Q: The target is exoenzyme S synthesis protein C from Arsenophonus: MDVKDCIDQIFGQFSQKYQLPLLMLNQEGIAALRFDEKLQVCCIFLQEQELLALQIDIADLSEVSEGIFRQLASFNRYWYQFNLHFGFDETSLKIQLYSQITIANLTLDKFEHRLTSILDHAEFWQELLCEPVKKAVYKGQFQGMKV
The starting design is a 68-residue minibinder: LQEKFQAAQAKFAAEGVEDPNEIFKLGYIDAAREFKSQRPGKSSPVLNPDESSGEVVEVELPPTDSSQ

Backbone model:
């Protein structure tokens, strides 16, 4: 079966379960879900990779404190545990959080769990990244740990 | 929130966790869980009737318990 048909089936089940307008990919393979004013998840069909990607904006580059990129990189170390990783979009200048689901493994339950996970983590990071990184705890440690 | 994240990391360091990577991970899990638990009204995102992008679908998810 067409991989896109699998996505359409899951999106139909999701829309029916939550009594929503039908979630559909547009001509570019993108659909959007809005959960709050700051919580919009883009679902992106990556046809060649046979993946469904979830993407959410976390912060504009202009809004983040110094030192946050080390925190982003440190979190990315655990991509395999959270099924989440950060990136930066050079066009919009936004820090973004991503999850990806192999379409062969896509089920309604997995889609729901990945949505819940990316939303929960996005809320935390949206709040965290707009605050200055407190260096008093790490000031001597990080500088002293540099071999 | 940065203070709470740093405090959570310091807590695990004081409990004897030696690997800085584990300190970061455990501190994150702890801080993120506490953050979610302090927002009791956030279990069900409210649907926004305005669709600012033509194909945006508004969603309300079931409530989640902080003790999960």
């Amino acid at each position: 079966m067409d991989v896109k048909d699998c996505i359409d089936q899951i999106f139909g089940q999701f829309s029916q379960k939550y009594q929503l307008p039908l979630l559909m990919l547009n001509q570019e393979g993108i659909a959007a879900l809005r959960f709050d004013e700051k919580l919009q998840v883009c679902c992106i069909f990556l046809q060649e990779q046979e993946l469904l990607a979830l993407q959410i904006d976390i912060a504009d580059l202009s809004e983040v404190s110094e030192g946050i990129f080390r925190q982003l990189a440190s979190f990315n170390r655990y991509w395999y545990q959270f099924n989440l990783h950060f990136g930066f979009d050079e066009t919009s200048l936004k820090i973004q959080l991503y999850s990806q689901i192999t379409i062969a493994n896509l089920t309604l339950d997995k889609f729901e769990h990945r949505l819940t996970s990316i939303l929960d983590h996005a809320e935390f990071w949206q709040e965290l990244l707009c605050e200055p990184v407190k260096k008093a705890v790490y000031k001597g440690q990080f500088q002293g740990m540099k071999v | 929130l940065q203070e709470k994240f740093q405090a959570a990391q310091a807590k695990f360091a004081a409990e004897g966790v030696e690997d800085p990577n584990e300190i970061f991970k455990l501190g994150y899990i702890d801080a993120a869980r506490e953050f979610k638990s302090q927002r009791p009204g956030k279990s069900s995102p409210v649907l926004n009737p305005d669709e600012s992008s033509g194909e945006v679908v508004e969603v309300e998810l079931p409530p989640t318990d902080s003790s999960q």
Where do they meet?

A: The binder's helices lie against a helical face of the target that includes Phe75, Tyr78, Phe82, Phe124 and Leu128. Its strands and loops reach another patch, around target Phe14, Tyr18, Leu20 and the strand from Leu33 to Phe35. All structures and binding effects here are predictions, not measurements, and may be mistaken.

Q: With the starting design as the current lead, what does L1H do?

A: Binder Leu1 rests against target Phe124, Glu127 and Leu128, with a backbone hydrogen bond to Glu131. The candidate is a far poorer predicted binder and cannot be placed reliably. Polar histidine probably suits this largely greasy spot less well than leucine.

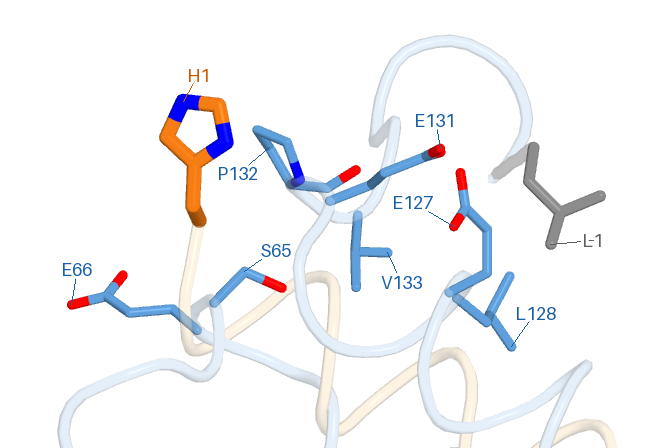
L1H is overlaid on the earlier pose, with the old side chain gray, the new one orange, and target residues including Glu127, Leu128 and Glu131 blue. Throughout, dashed lines are the polar contacts of just the one model drawn; the text goes by what most predictions agree on, which may be fewer bonds.

Q: What about F5Y/P62V?

A: Phe5, in the binder's first helix, touches target Leu128, while its loop residue Pro62 touches target Tyr18. The pair is predicted to bind far more weakly, with no dependable structure. Burying tyrosine's hydroxyl could be costly, as could losing proline's rigidity, but the effects cannot be separated.

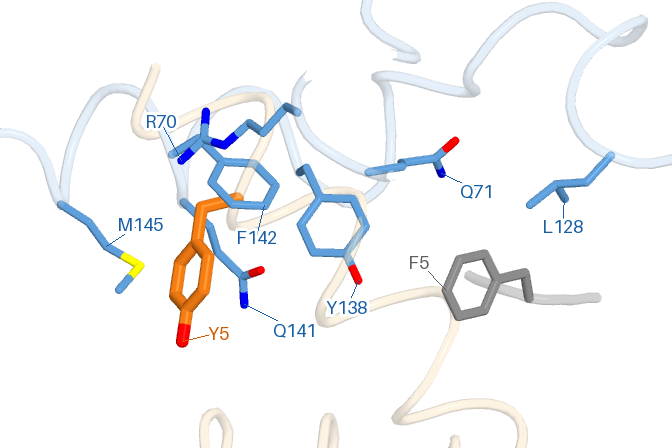
F5Y is overlaid on the earlier pose near target Arg70, Gln71 and Leu128.

Q: How does K25F fare?

A: Lys25, in the binder's second helix, lies against target Tyr78. Predicted binding is about the same, so the change is not kept. In a shifted pose, phenylalanine touches target Tyr78, Gln81 and Phe82, but the broader contact brings no evident benefit.

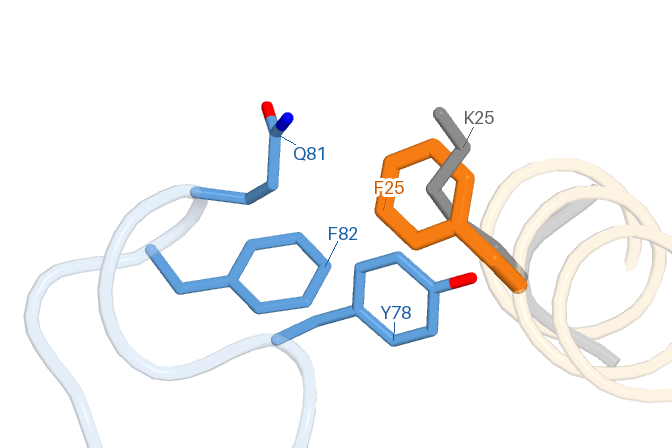
K25F is shown with target Tyr78, Gln81 and Phe82.

Q: And K25E/I29R, on that same helix?

A: Binder Lys25 meets target Tyr78, and binder Ile29 meets target Phe82. This candidate is a much poorer predicted binder, and its placement is uncertain. Putting charged arginine against an aromatic patch may be the trouble, though the charge reversal at position 25 could also contribute.

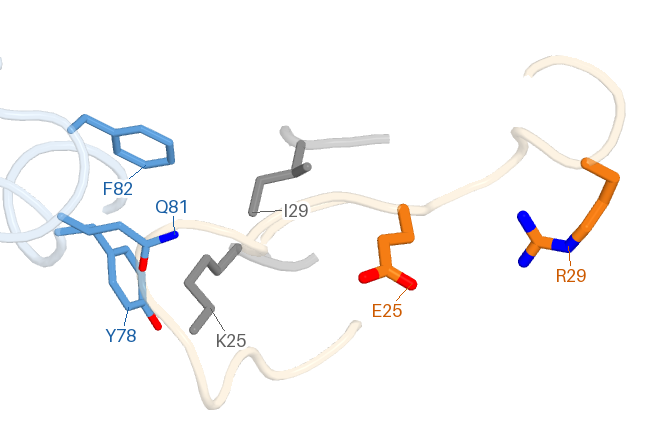
K25E/I29R is overlaid on the earlier pose beside target Tyr78, Gln81 and Phe82.

Q: What happens with V59L?

A: Val59, on the binder's second strand, nestles among target Phe14, Leu20, Leu33 and Phe35 and pairs its backbone with that of Arg34. The candidate is predicted to bind far more weakly. No trustworthy pose emerges. Leucine is still hydrophobic, but it branches farther from the backbone, which may suit both strand and pocket less well.

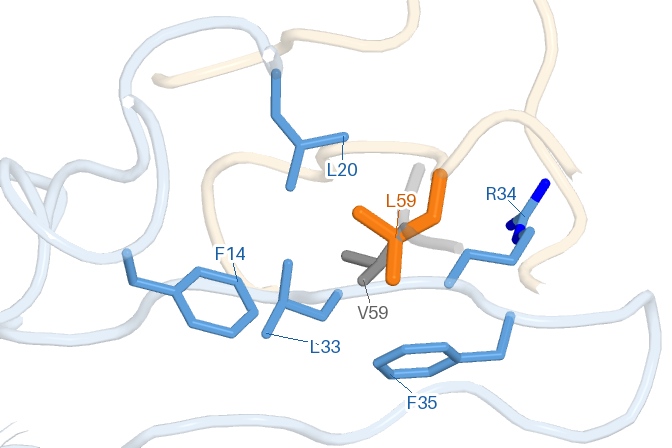
V59L is shown with target Phe14, Leu20, Leu33, Arg34 and Phe35.

Q: What does Q2H do?

A: Gln2, in the binder's first helix, hydrogen-bonds to target Gln71 and touches Leu128 and Val133. Predicted binding is essentially unchanged, and the current lead stays. The pose shifts, and histidine hydrogen-bonds to the backbone of target Leu128, perhaps making up for the lost bond to Gln71.

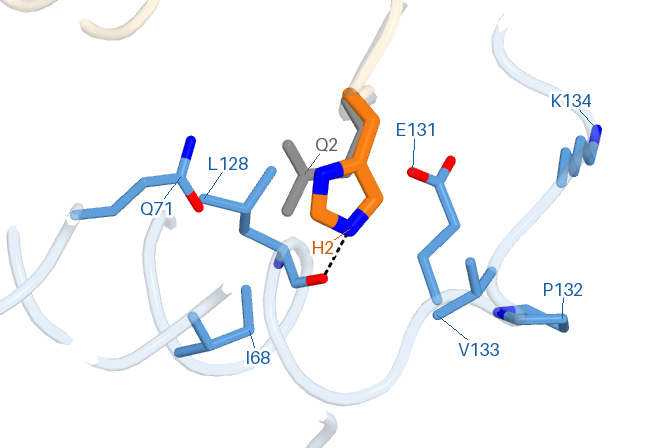
Q2H is shown with target Gln71, Leu128, Glu131 and Val133.

Q: How about L47V?

A: Leu47, in a binder loop, leans on target Leu20. Valine makes this a far poorer predicted binder, without a reliable bound arrangement. The shorter side chain may fail to reach the hydrophobic surface.

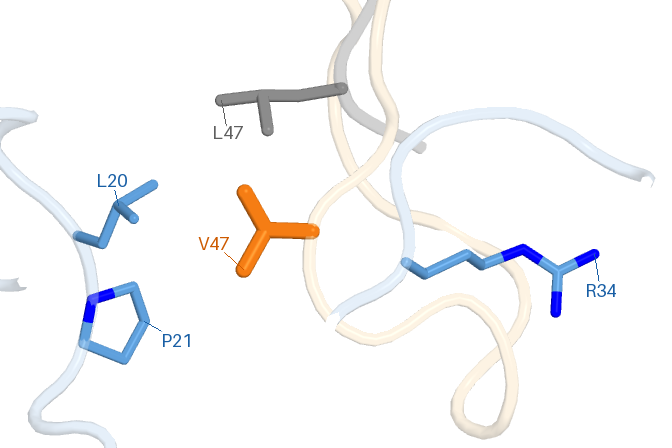
L47V is overlaid on the earlier pose near target Leu20, Pro21 and Arg34.

Q: And P62L?

A: Binder Pro62 sits against target Tyr18. The candidate is predicted to bind about as tightly as the current lead and is set aside. Leucine instead meets target Ala32 and Gln40 in an altered pose, suggesting that this loop can settle in different places and does not strictly need proline.

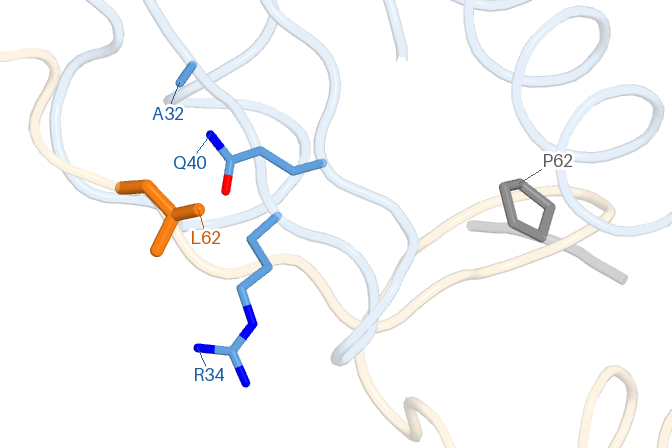
P62L is shown in the new pose with target Ala32, Arg34 and Gln40.

Q: What comes of V59A?

A: Binder Val59 occupies the pocket lined by target Phe14, Leu20, Leu33 and Phe35. With alanine, the design is predicted to bind much more weakly, and its position is unresolved. A lone methyl group probably leaves the pocket underfilled, and alanine favors strands less than valine does.

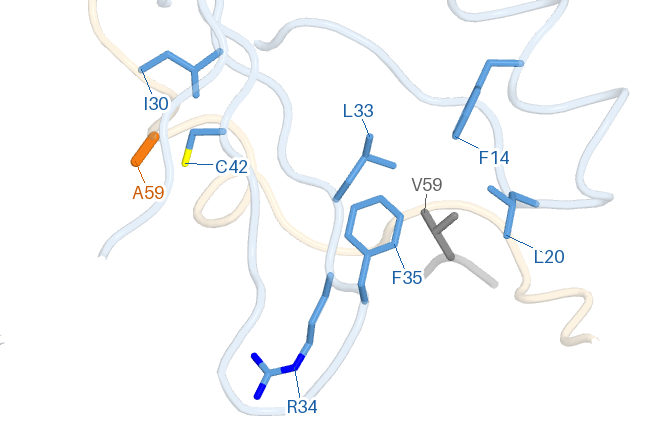
V59A is overlaid on the earlier pose among target Phe14, Leu20, Leu33 and Phe35.

Q: What about V56L, on the same strand?

A: Binder Val56 touches target Arg34. This is a comparable predicted binder, so the current lead stands. The pose moves and leucine finds no lasting contact, which suggests that the original one contributes little.

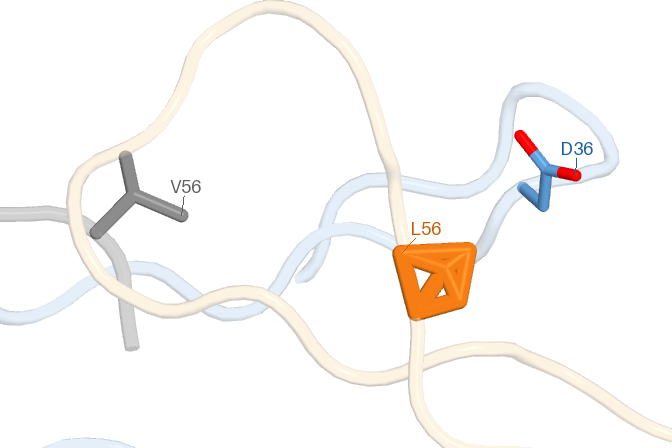
V56L is shown in the new pose with target Asp36.

Q: How does E60Q compare?

A: Glu60, in a binder loop, only grazes target Tyr18. Predicted binding stays level, and the change is dropped. Glutamine has no consistent partner in the shifted pose, so the charge here seems to matter little.

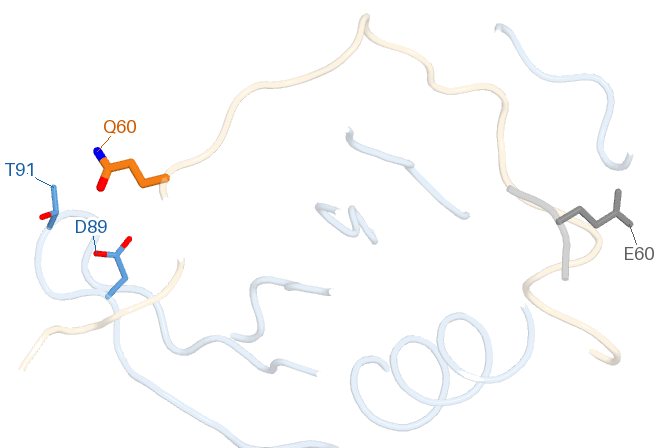
E60Q is shown in the new pose with target Asp89 and Thr91.

Q: And V59I?

A: Binder Val59 again starts among target Phe14, Leu20, Leu33 and Phe35. The candidate is predicted to bind about equally well, so valine stays. Isoleucine touches target Phe14, Tyr18 and Phe35 as the pose adjusts. Like valine, and unlike leucine or alanine, it branches at the beta carbon, which may be what this position needs.

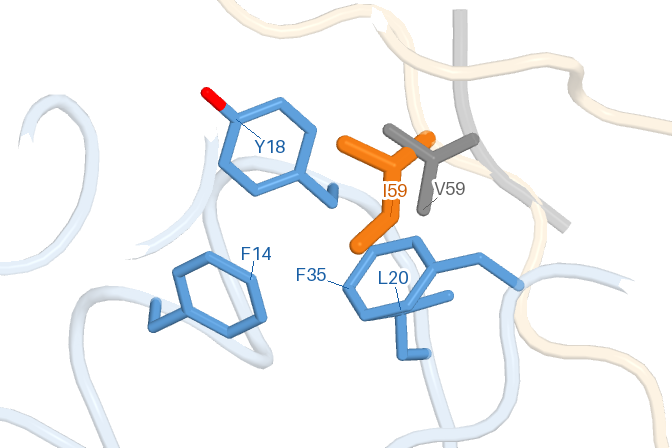
V59I is shown in the new pose with target Phe14, Tyr18, Leu20 and Phe35.

Q: What does S43R do?

A: Ser43, on the binder's first strand, has no stable contact with the target. The candidate is a better predicted binder and becomes the current lead. In a shifted pose, arginine lies against target Phe35 and Leu119 and forms salt bridges with Asp120 and Glu123. Its reach and positive charge probably suit this acidic patch, outweighing binder Val59's lost contact with target Phe35.

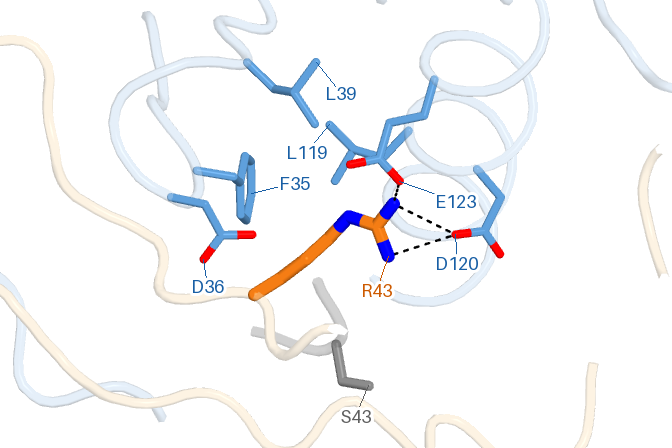
S43R is shown in the new pose with target Phe35, Leu119, Asp120 and Glu123.

Q: With that in place, what about Y28T?

A: Tyr28, on the binder's second helix, sits among target Phe75, Phe82, His121, Phe124 and Trp125, hydrogen-bonding to His121 and Trp125. The candidate is predicted to bind far more weakly and has no convincing pose. Threonine retains a hydroxyl but is probably too short to fill this aromatic pocket or reach those partners.

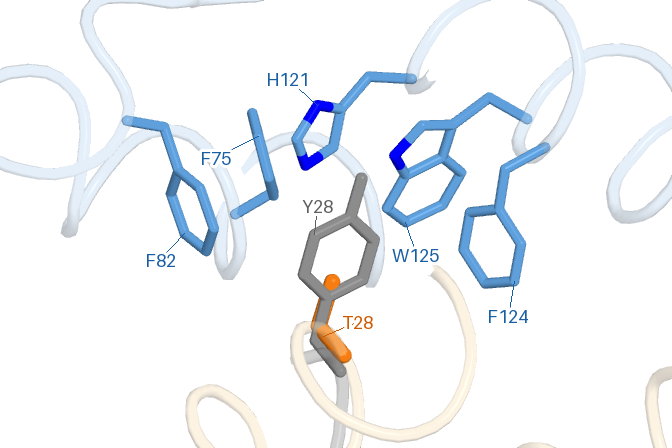
Y28T is shown with target Phe75, Phe82, His121, Phe124 and Trp125.

Q: How does P45Y fare?

A: Pro45, on the binder's first strand, touches target Leu20 and Phe35. This candidate is predicted to bind more tightly and takes over as the current lead. Tyrosine keeps those contacts and adds target Leu33, while the pose shifts and binder Arg43 gains a salt bridge to target Asp36. Better hydrophobic coverage may help, as may removing proline, whose backbone fits strands poorly.

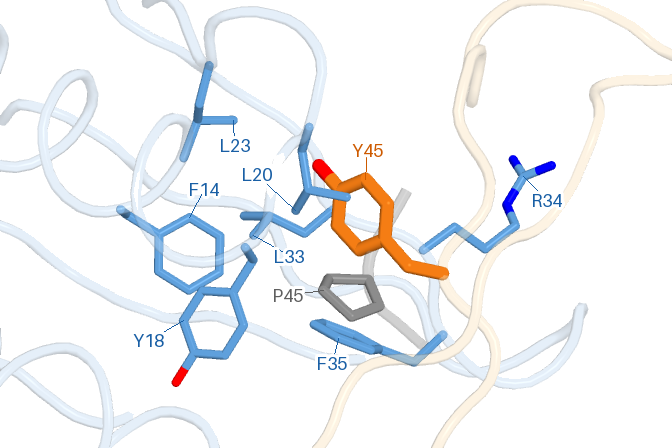
P45Y is shown with target Leu20, Leu33 and Phe35.

Q: What happens with L61V?

A: In the current lead, loop residue Leu61 contacts target Tyr18, Phe35, Leu115 and Thr116. The candidate is a poorer predicted binder and is not kept. Valine makes no persistent contact, and binder Arg43 and Val59 lose touch with target Phe35. Leucine's extra length likely anchors this loop.

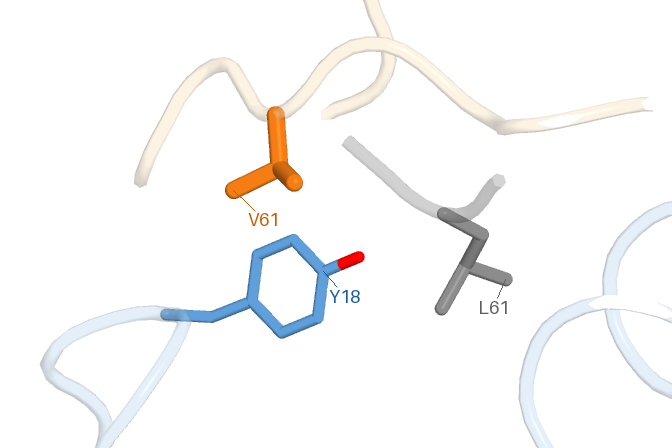
L61V is shown in the new pose with target Tyr18.

Q: And Y45V/P49A?

A: Binder Tyr45 covers target Leu20, Leu33 and Phe35, while the binder's loop residue Pro49 just brushes target Arg34. Predicted binding is much the same, so the current lead remains. Valine reaches the same residues as tyrosine, and alanine only skims target Arg34 and Gln40. Position 45 may therefore need a hydrophobic strand former more than a ring, though the paired change leaves some doubt.

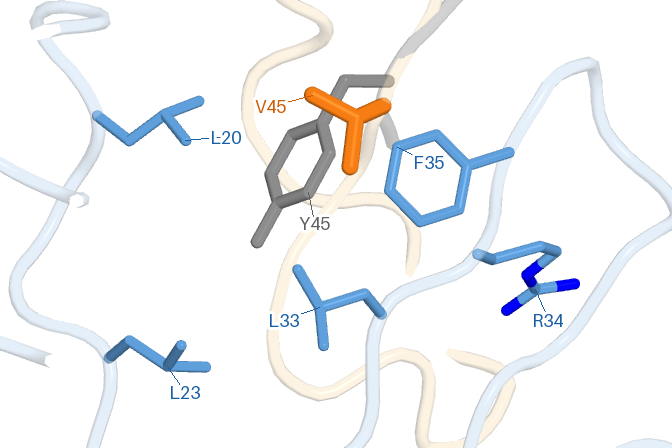
Y45V is shown with target Leu20, Leu33 and Phe35.

Q: What about K36T/V59D?

A: Lys36, on the binder's second helix, forms a salt bridge with target Asp120, and binder Val59 now touches target Tyr18, Leu20 and Phe35. The result is a far poorer predicted binder. In the shifted pose, threonine touches Asp120 without the salt bridge, and aspartate makes no sustained contact. A charge probably suits the greasy pocket badly, but neither change can be blamed alone.

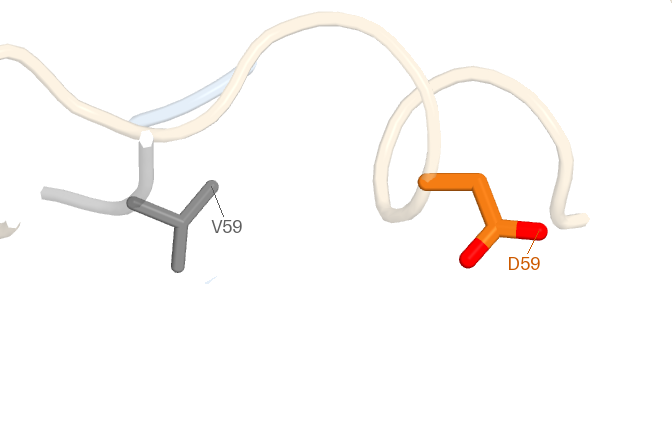
V59D is shown in the new pose, with no target residue near enough to be drawn.

Q: How does S44L/S66I compare?

A: Ser44, on the binder's first strand, hydrogen-bonds through its backbone to target Asp36, while Ser66 in the binder's tail has no regular partner. The pair is predicted to bind more tightly and becomes the current lead. Leu44 preserves the backbone bonding. Ile66 rests on target His121 and makes a backbone hydrogen bond to it, and binder Ser67 gains one to target Gln81. Securing the tail may explain the gain, but neither change is tested alone.

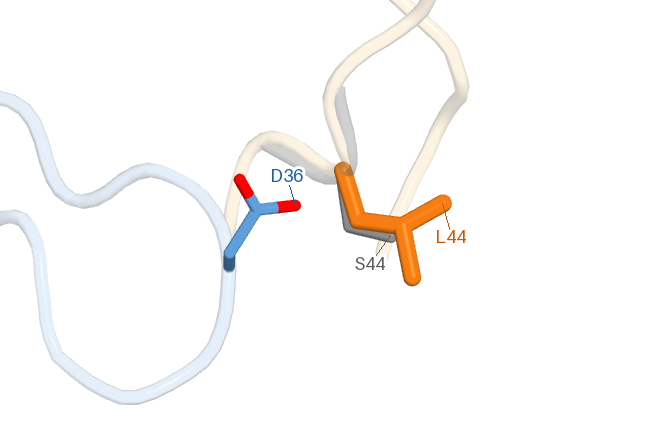
S44L is shown with target Asp36.

Q: Which design ranks highest overall?

A: The one carrying S43R/S44L/P45Y/S66I, a far better predicted binder than the start, with a confidently modelled interface. Its sequence is: LQEKFQAAQAKFAAEGVEDPNEIFKLGYIDAAREFKSQRPGKRLYVLNPDESSGEVVEVELPPTDISQ

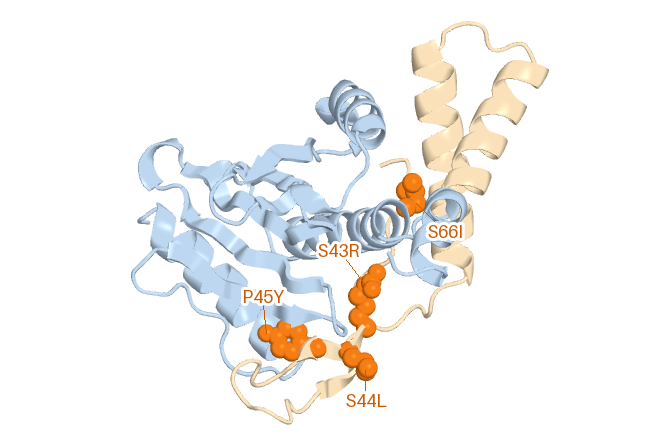
The final complex has the target in pale blue and the binder in pale orange, with side chains that differ from the start as orange spheres.

Q: So what does this target want from a binder?

A: On the helical face, the predictions favor binder Tyr28 filling and hydrogen-bonding within the aromatic pocket, with hydrophobic Leu1 nearby. Binder Phe5, Ile29 and Lys36 seem worth keeping, though that evidence comes only from paired changes.

Along the binder's strands and loops, they favor arginine at 43 facing the target's acidic residues, a hydrophobic strand former at 45, valine or isoleucine at 59, and leucine's reach at 47 and 61. Leu44 and Ile66 are favored together.

They argue against shortening binder residues 28, 47, 59 or 61, moving the branch point at 59, or putting polar groups against greasy patches. The changes tried singly at binder positions 2, 25, 56, 60 and 62 make little predicted difference, even where they add contacts.